Student: How does an antibody grip a site made of loops, where acidic groups, histidines and an arginine lie among hydrophobic rings? The target is the protein with UniProt accession P04169.

Target sequence: GLPDGVEDLPKAEDDHAHDYVNDAADTDHARFQEGQLCENCQFWVDYVNGWGYCQHPDFTDVLVRGEGWCSVYAPA

Starting antibody Fv: VH: QVQLVQSGAEVKKPGASVKVSCKASGYTFTSYAMNWVRQAPGQGLEWIGWINPNSGRTKLDQKFKDRVTITVDKSTSTAYMELSSLRSEDTAVYYCARDSYDWYSGYDYFDYWGQGTLVTVSS VL: EIVLTQSPATLSLSPGERATLSCRASQSVSRSGYSYMNWFQQKPGQPPKLLIHGASNKATGVPSRFSGSGSGTDFTLTISSLEPEDFAVYFCQQYYRYPYTFGGGTKVEIK

Structure prediction before any mutation:
């Protein structure tokens, strides 16, 4: 679920951690498979307006884009 | 047990091409990128590129982009690296290496390597 | 491209001694507390063998005498007490930016 204080988290920028990109189309990472997005990742918790909370420990300080991707992607 | 078995040594003349194979077993071939790395005699290691076996996407070091083609055959779990317009500087041992992934830490690392394929280019 | 400079080129030591191997990157290979640096051991006629990933994480089956440290541009591999099987060449490798690059190696040889 969403943590306390989620409304105060800043929006992630590209390269925040783990090769994160706000738009999955921008990745050139070897592990990327078409169709993978933060919003269909097991760590995703929906928040608002296309932003969500990523439960992976290295993303607890930011909101991430649902259309984004990072190298620790895991399917739901 | 994960294994990467490469094709045998090759002797080529300048201007020819060589195609090295790397047959994978013991894991789901399409789940891990395959890298190619070479090592000239007595020298360090040089990354050539990788292929995502599921999608066919590749990334190559720019110095090889016009001479290297990396492909896979999913039905035989085999990766291939073809280097064209060979010259003596291409004499090296060519390795395939699996790109392992740890979902928890997020680190990538080359944990399994083929035995190497010596390619000798001489006139 | 990111150049990795290893020093010393050759380290001549006896079994039981401590080996300290340095790898310096021409630009940072660390981001958000993560370091994209690996260490490999290579013996003649063999492929490289992974020792350390992520600068400090020992690979499976690697003896406790091996440790890695560092961040940013400066990285160290330490072998606390050399065993006869540790005399080999050691390479650092970054995968922070393409192209992936390796250091020139440090040969650890018997004195």
């Amino acid at each position: 679920g969403l943590p306390d204080g989620v409304e105060d988290l800043p929006k992630a920028e590209d390269d925040h951690a783990h090769d994160y990109v706000n738009d999955a189309a921008d990745t050139d990472h070897a592990r990327f498979q078409e169709g993978q997005l933060c919003e269909n990742c097991q760590f995703w918790v929906d928040y608002v307006n296309g932003w969500g909370y990523c439960q992976h420990p290295d993303f607890t300080d930011v909101l991430v884009r649902g259309e984004g991707w990072c190298s620790v992607y895991a399917p739901a | 047990q994960v294994q990467l078995v490469q094709s045998g040594a090759e002797v080529k003349k300048p201007g020819a091409s060589v195609k090295v194979s790397c047959k994978a077993s013991g894991y789901t071939f399409t789940s891990y990128a395959m890298n190619w790395v070479r090592q000239a005699p007595g020298q360090g290691l040089e990354w050539i590129g990788w292929i995502n076996p599921n999608s066919g996407r590749t990334k190559l070091d720019q110095k090889f982009k016009d001479r290297v083609t990396i492909t896979v055959d999913k039905s035989t779990s085999t990766a291939y690296m073809e280097l064209s317009s060979l010259r003596s500087e291409d004499t090296a041992v060519y390795y395939c290496a699996r790109d392992s992934y740890d979902w928890y830490s997020g680190y990538d690392y080359f944990d399994y390597w083929g035995q190497g394929t010596l390619v000798t280019v001489s006139s | 491209e990111i150049v990795l400079t290893q020093s010393p080129a050759t380290l001549s030591l006896s079994p039981g001694e401590r080996a300290t191997l340095s790898c310096r990157a021409s630009q940072s290979v660390s981001r958000s507390g993560y370091s994209y640096m690996n260490w490999f051991q290579q013996k003649p006629g063999q492929p490289p063998k992974l020792l350390i990933h992520g600068a400090s994480n020992k690979a499976t089956g690697v003896p406790s005498r091996f440790s890695g440290s560092g961040s940013g541009t400066d990285f160290t591999l330490t072998i606390s007490s050399l065993e006869p099987e540790d005399f080999a060449v050691y390479f650092c490798q970054q995968y922070y930016r393409y192209p992936y690059t390796f250091g020139g190696g440090t040969k650890v040889e018997i004195k």

Tutor: It has to cover the rings while giving polar groups partners to replace the water they lose. Every structure and binding outcome here is computed rather than measured. Numbering is sequential along each chain, and binder residues are marked VH or VL.

Student: The first variant has VH Y101->W, W103->F and Y104->W in CDR-H3, plus VL R31->K in CDR-L1. The starting design has no reliable pose, so its contacts are unknown. Does the variant hold on as well?

Tutor: Just as poorly, by prediction. It finds no convincing placement either, and the start remains the baseline.

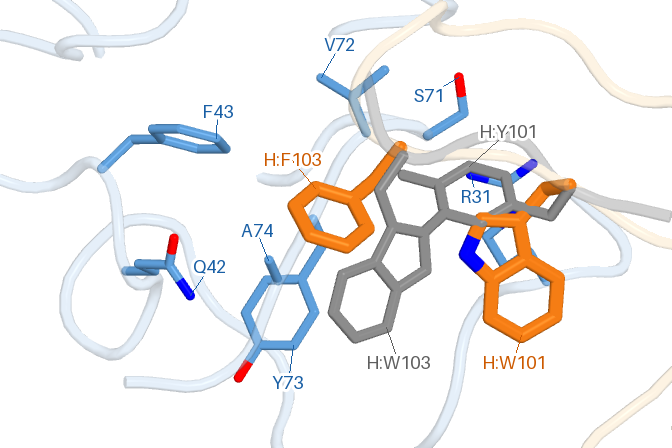
VH W103->F and Y101->W are shown with target residues including R31, F43 and A74, with old side chains gray, new ones orange and the target blue. Each close-up shows one of several predicted models, with close polar atoms joined by dashes; the description keeps to bonds found in a majority of the models.

Student: Take VH Y107->W in CDR-H3 with VL R97->K in CDR-L3, again with no known contacts. Which binds more tightly, variant or baseline?

Tutor: Neither; their predictions look equally poor. A larger ring and a different positive group leave the pose unresolved, and both are dropped.

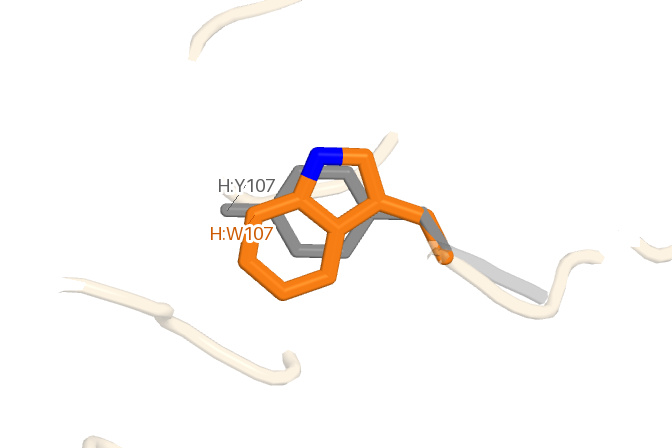
VH Y107->W is shown with the old binder laid onto the new pose and no target residue near enough to draw.

Student: How do VH N54->A in CDR-H2 and VL R31->L affect the affinity of that unplaced baseline?

Tutor: There is no discernible effect on predicted affinity. Trading these polar side chains for nonpolar ones still gives no trustworthy interface, so the baseline stays.

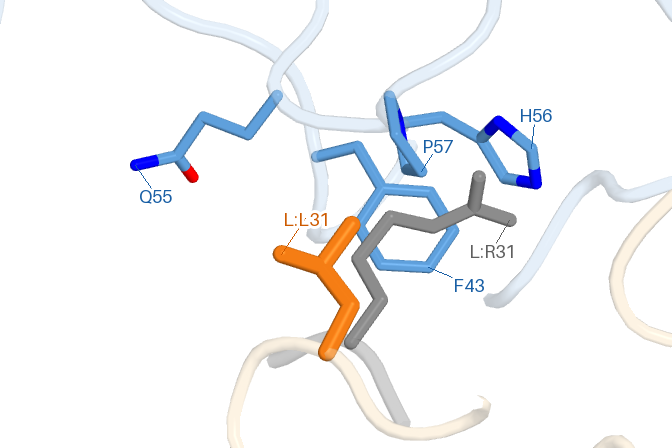
VL R31->L is shown near target F43, Q55, H56 and P57, with the old binder laid onto the new pose.

Student: Now apply VH Y101->W, VH Y104->W and VL R31->K to the start. Stronger or weaker?

Tutor: Far stronger in the prediction, and this becomes the baseline. VH W101 lies against target R31, while VH W104 rests on target P57 and makes a backbone hydrogen bond to target H56. VL K31 forms a salt bridge with target D15. Broad indole rings plausibly suit the flat faces of arginine and proline, though no single substitution can take the credit. The first variant differs only by VH W103->F, so that change is costly in this setting.

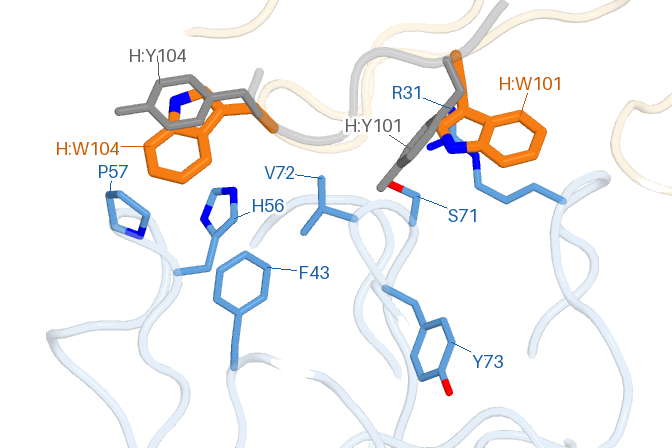
VH Y104->W and Y101->W are shown with target residues including R31, F43, H56 and P57.

Student: Suppose someone swaps in VH W101->Q, removing the ring that meets target R31. Is that an upgrade?

Tutor: No, more of a wash in the model, and tryptophan stays. Glutamine also lies against target R31, suggesting that this contact needs no ring. Elsewhere, VH R57 gains a hydrogen bond to the backbone of target A30, and VH W103 meets target Y73. Possibly offsetting that, VH D108 approaches the like charge of target D19, and VL K31 loses its salt bridge.

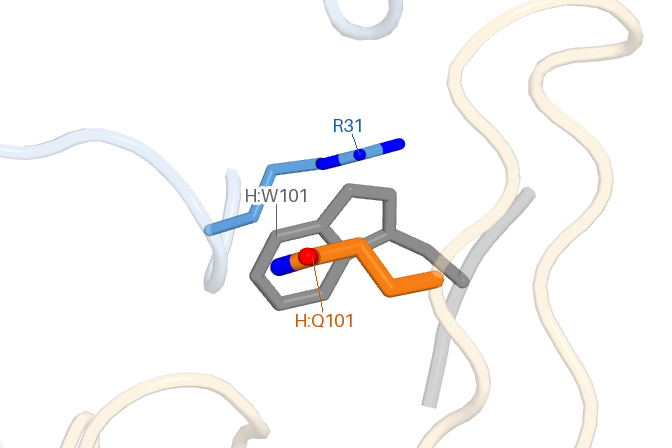
VH W101->Q is shown beside target R31.

Student: Consider VH W103->F with VL K31->R and R97->K. VH W103 touches target F43, VL K31 pairs with target D15, and VL R97 has no consistent partner. Is this likely to be harmful?

Tutor: Yes, it is predicted to be very harmful, and the baseline stands. The variant no longer has a reliable pose. VH W103->F is a suspect, given the first variant, but arginine may also fit beside target D15 less well than lysine. These effects cannot be separated here.

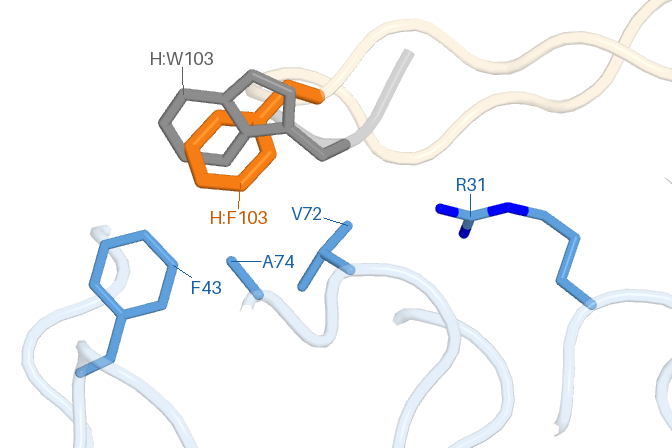
VH W103->F is shown with target R31, F43, V72 and A74.

Student: VH S31->N in CDR-H1 and VL Y95->R in CDR-L3 replace residues with no lasting target contact. Does this variant still hold on as well?

Tutor: Yes, and far better by prediction, so both carry forward. Neither new residue settles against the target, but VH R57 gains a hydrogen bond to the backbone of target A30, and VH D108 gains one to target H29. The benefit may be indirect, through loop shape or added positive charge facing an acidic protein.

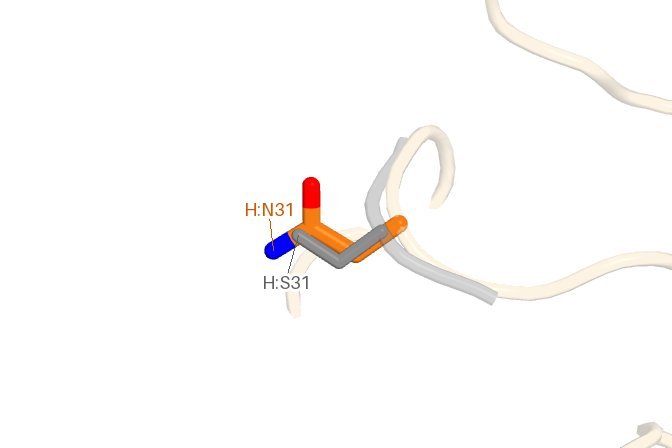
VH S31->N is shown with no target residue close enough to draw.

Student: VL K58->L changes a CDR-L2 residue that has no regular target partner. Which binds more tightly, this or the new baseline?

Tutor: Neither; they look equivalent in the model, and lysine stays. Leucine finds no partner either. Hydrogen bonds appear from the VH G106 backbone to target R31 and from VL K31 to the target D15 backbone, while VH R57, W103 and W104 each lose a contact. These shifts may cancel.

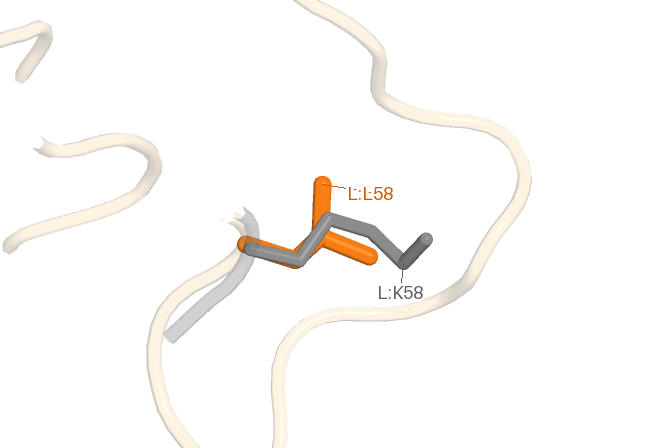
VL K58->L is shown with no target residue within drawing distance.

Student: Evaluate VH D99->E in CDR-H3, where the aspartate makes no persistent contact with the target.

Tutor: There is no discernible effect on computed affinity, so the baseline is unchanged. The longer acid just grazes target A30, probably too lightly to matter much, and VH W104 stops packing against target H56.

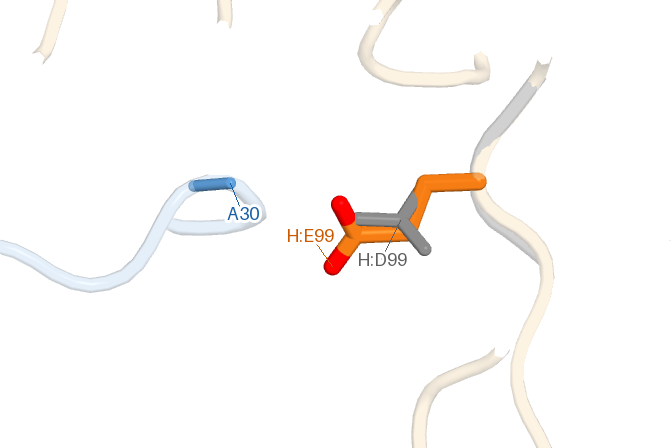
VH D99->E is shown beside target A30.

Student: What about VH N31->S with VH W103->F? The asparagine has no stable partner, and the tryptophan sits against target F43. Stronger or weaker?

Tutor: Neither; predicted binding is about equal, and the variant is set aside. VH F103 touches both target F43 and A74, and VH G106 gains a backbone hydrogen bond to target R31. The smaller ring is tolerated now, perhaps because a binder carrying VL R95 holds its pose more securely.

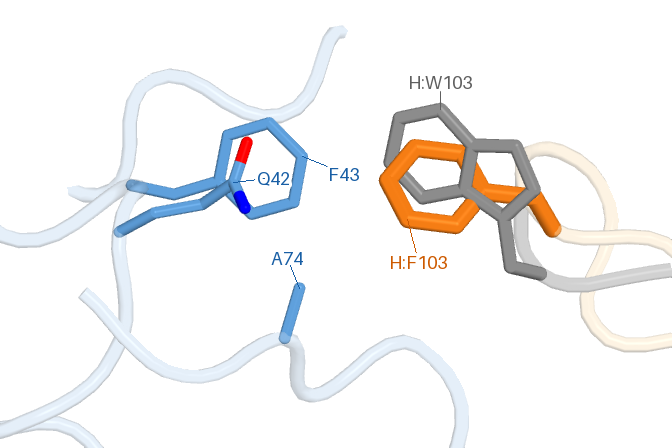
VH W103->F is shown with target Q42, F43 and A74.

Student: Suppose someone combines VH N31->S, D99->E and W103->F. Of the old residues, only the tryptophan has a steady contact, with target F43. Is that an upgrade?

Tutor: Yes, a predicted upgrade, and it becomes the baseline. VH F103 again meets target F43 and A74, and VH E99 brushes target A30. Glutamate is the only difference from the previous variant, yet it is neutral alone, so the benefit seems to depend on the combination. The contacts do not explain why. VH N31 is evidently dispensable here, which hints that VL R95 matters more in their earlier pairing.

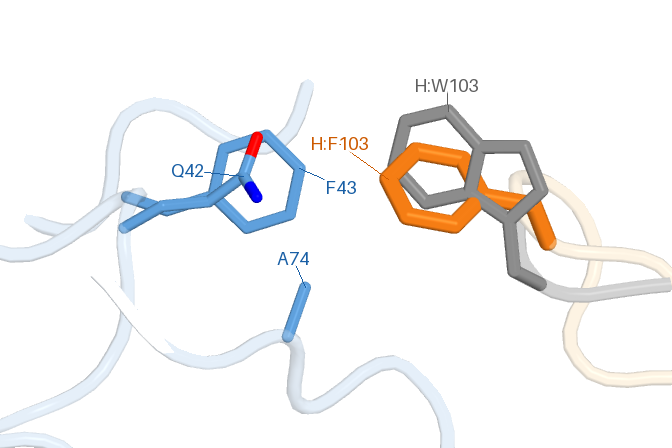
VH W103->F, one of this variant's substitutions, is shown near target Q42, F43 and A74.

Student: VL A59->E in CDR-L2 and VL Y100->F in CDR-L3 alter residues that do not steadily engage the target. Are they likely to be harmful?

Tutor: No, the pair is predicted to be neutral, and it is not kept. Neither new residue engages the target. VL K31 gains a hydrogen bond to the target D15 backbone, which may help offset contacts lost by VH R57, F103 and W104.

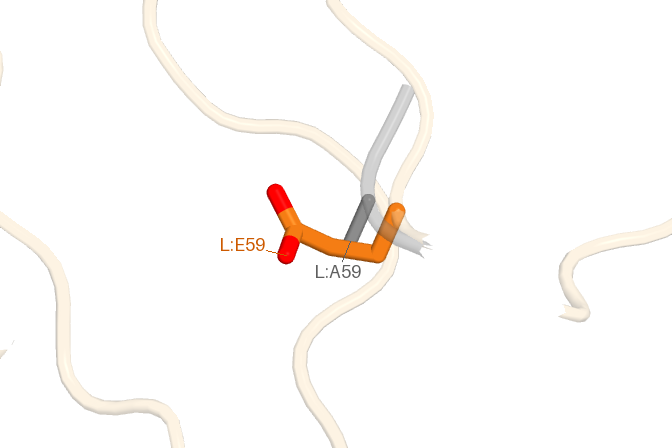
VL A59->E is shown with no target residue near enough to include.

Student: VL R97 only skims target D15. Does the VL R97->K variant hold on as well as before?

Tutor: Yes, just as well in the model, so arginine stays. Lysine keeps the charge but makes no steady contact, suggesting that the glancing touch contributes little.

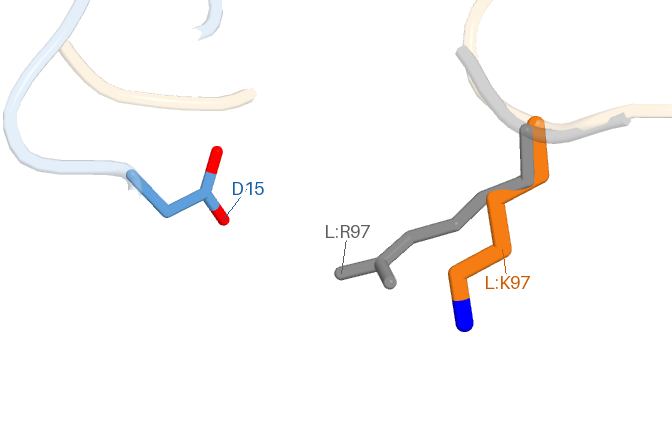
VL R97->K is shown near target D15.

Student: Now join VL R97->K with VL K31->S and N38->H in CDR-L1. VL K31 has the salt bridge to target D15, VL R97 grazes that residue, and VL N38 has no regular partner. Which binds more tightly?

Tutor: The baseline does, by a large predicted margin. VL S31 hardly reaches target D15, and VL H38 and K97 make no lasting contact. Since VL R97->K is neutral alone, losing the lysine's reach and charge is a plausible cause. However, the VH W101->Q variant loses that salt bridge at no net cost, and VL N38->H could contribute by disturbing the binder itself.

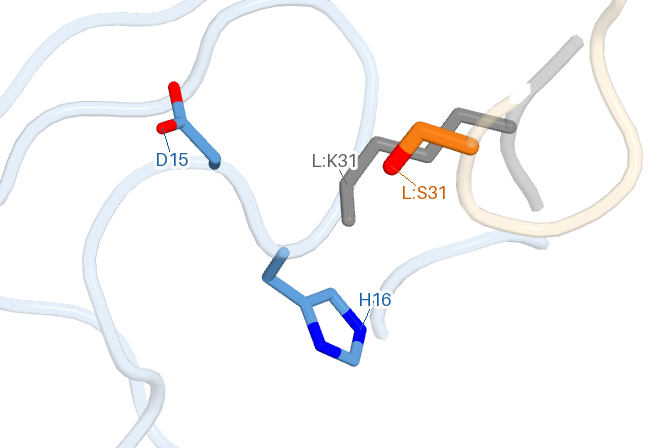
VL K31->S is shown with target D15 and H16.

Student: Which design comes out best overall?

Tutor: The one carrying VH D99->E, Y101->W, W103->F and Y104->W with VL R31->K and Y95->R. It is predicted to bind far better than the start, with moderate confidence in its interface.

Final design: VH: QVQLVQSGAEVKKPGASVKVSCKASGYTFTSYAMNWVRQAPGQGLEWIGWINPNSGRTKLDQKFKDRVTITVDKSTSTAYMELSSLRSEDTAVYYCARESWDFWSGYDYFDYWGQGTLVTVSS VL: EIVLTQSPATLSLSPGERATLSCRASQSVSKSGYSYMNWFQQKPGQPPKLLIHGASNKATGVPSRFSGSGSGTDFTLTISSLEPEDFAVYFCQQRYRYPYTFGGGTKVEIK

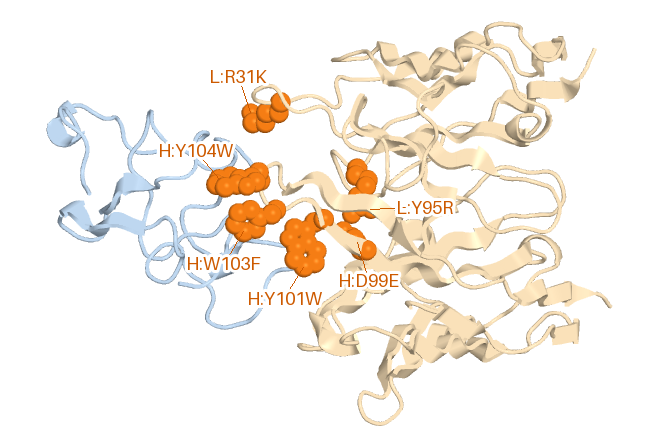
The whole final complex is shown with the target pale blue, the binder pale orange and side chains that differ from the start as orange spheres.

Student: So what does this target want from a binder?

Tutor: The predictions favor aromatic CDR-H3 side chains over its nonpolar patch: VH W104 on target F43, H56 and P57, and VH F103 on target F43 and A74. Target R31 accepts tryptophan or glutamine at VH 101, and pairs with the acid of VH D108.

Around that core they favor positive side chains facing the acids, with VL K31 at target D15 and VH K59 at target D28. VH W50 covers target H29 and A30, while polar VH N52, N54 and R57 hydrogen bond along the target loop from H29 to Q33. The tyrosines VL Y34 and Y98 add packing and hydrogen bonds at target D58 and D28, respectively.

The predictions also favor keeping VL R95 and VH E99, despite little direct contact. They argue against introducing VH F103 before the rest of the interface is established, and for caution in replacing VL K31, although that replacement is never seen on its own.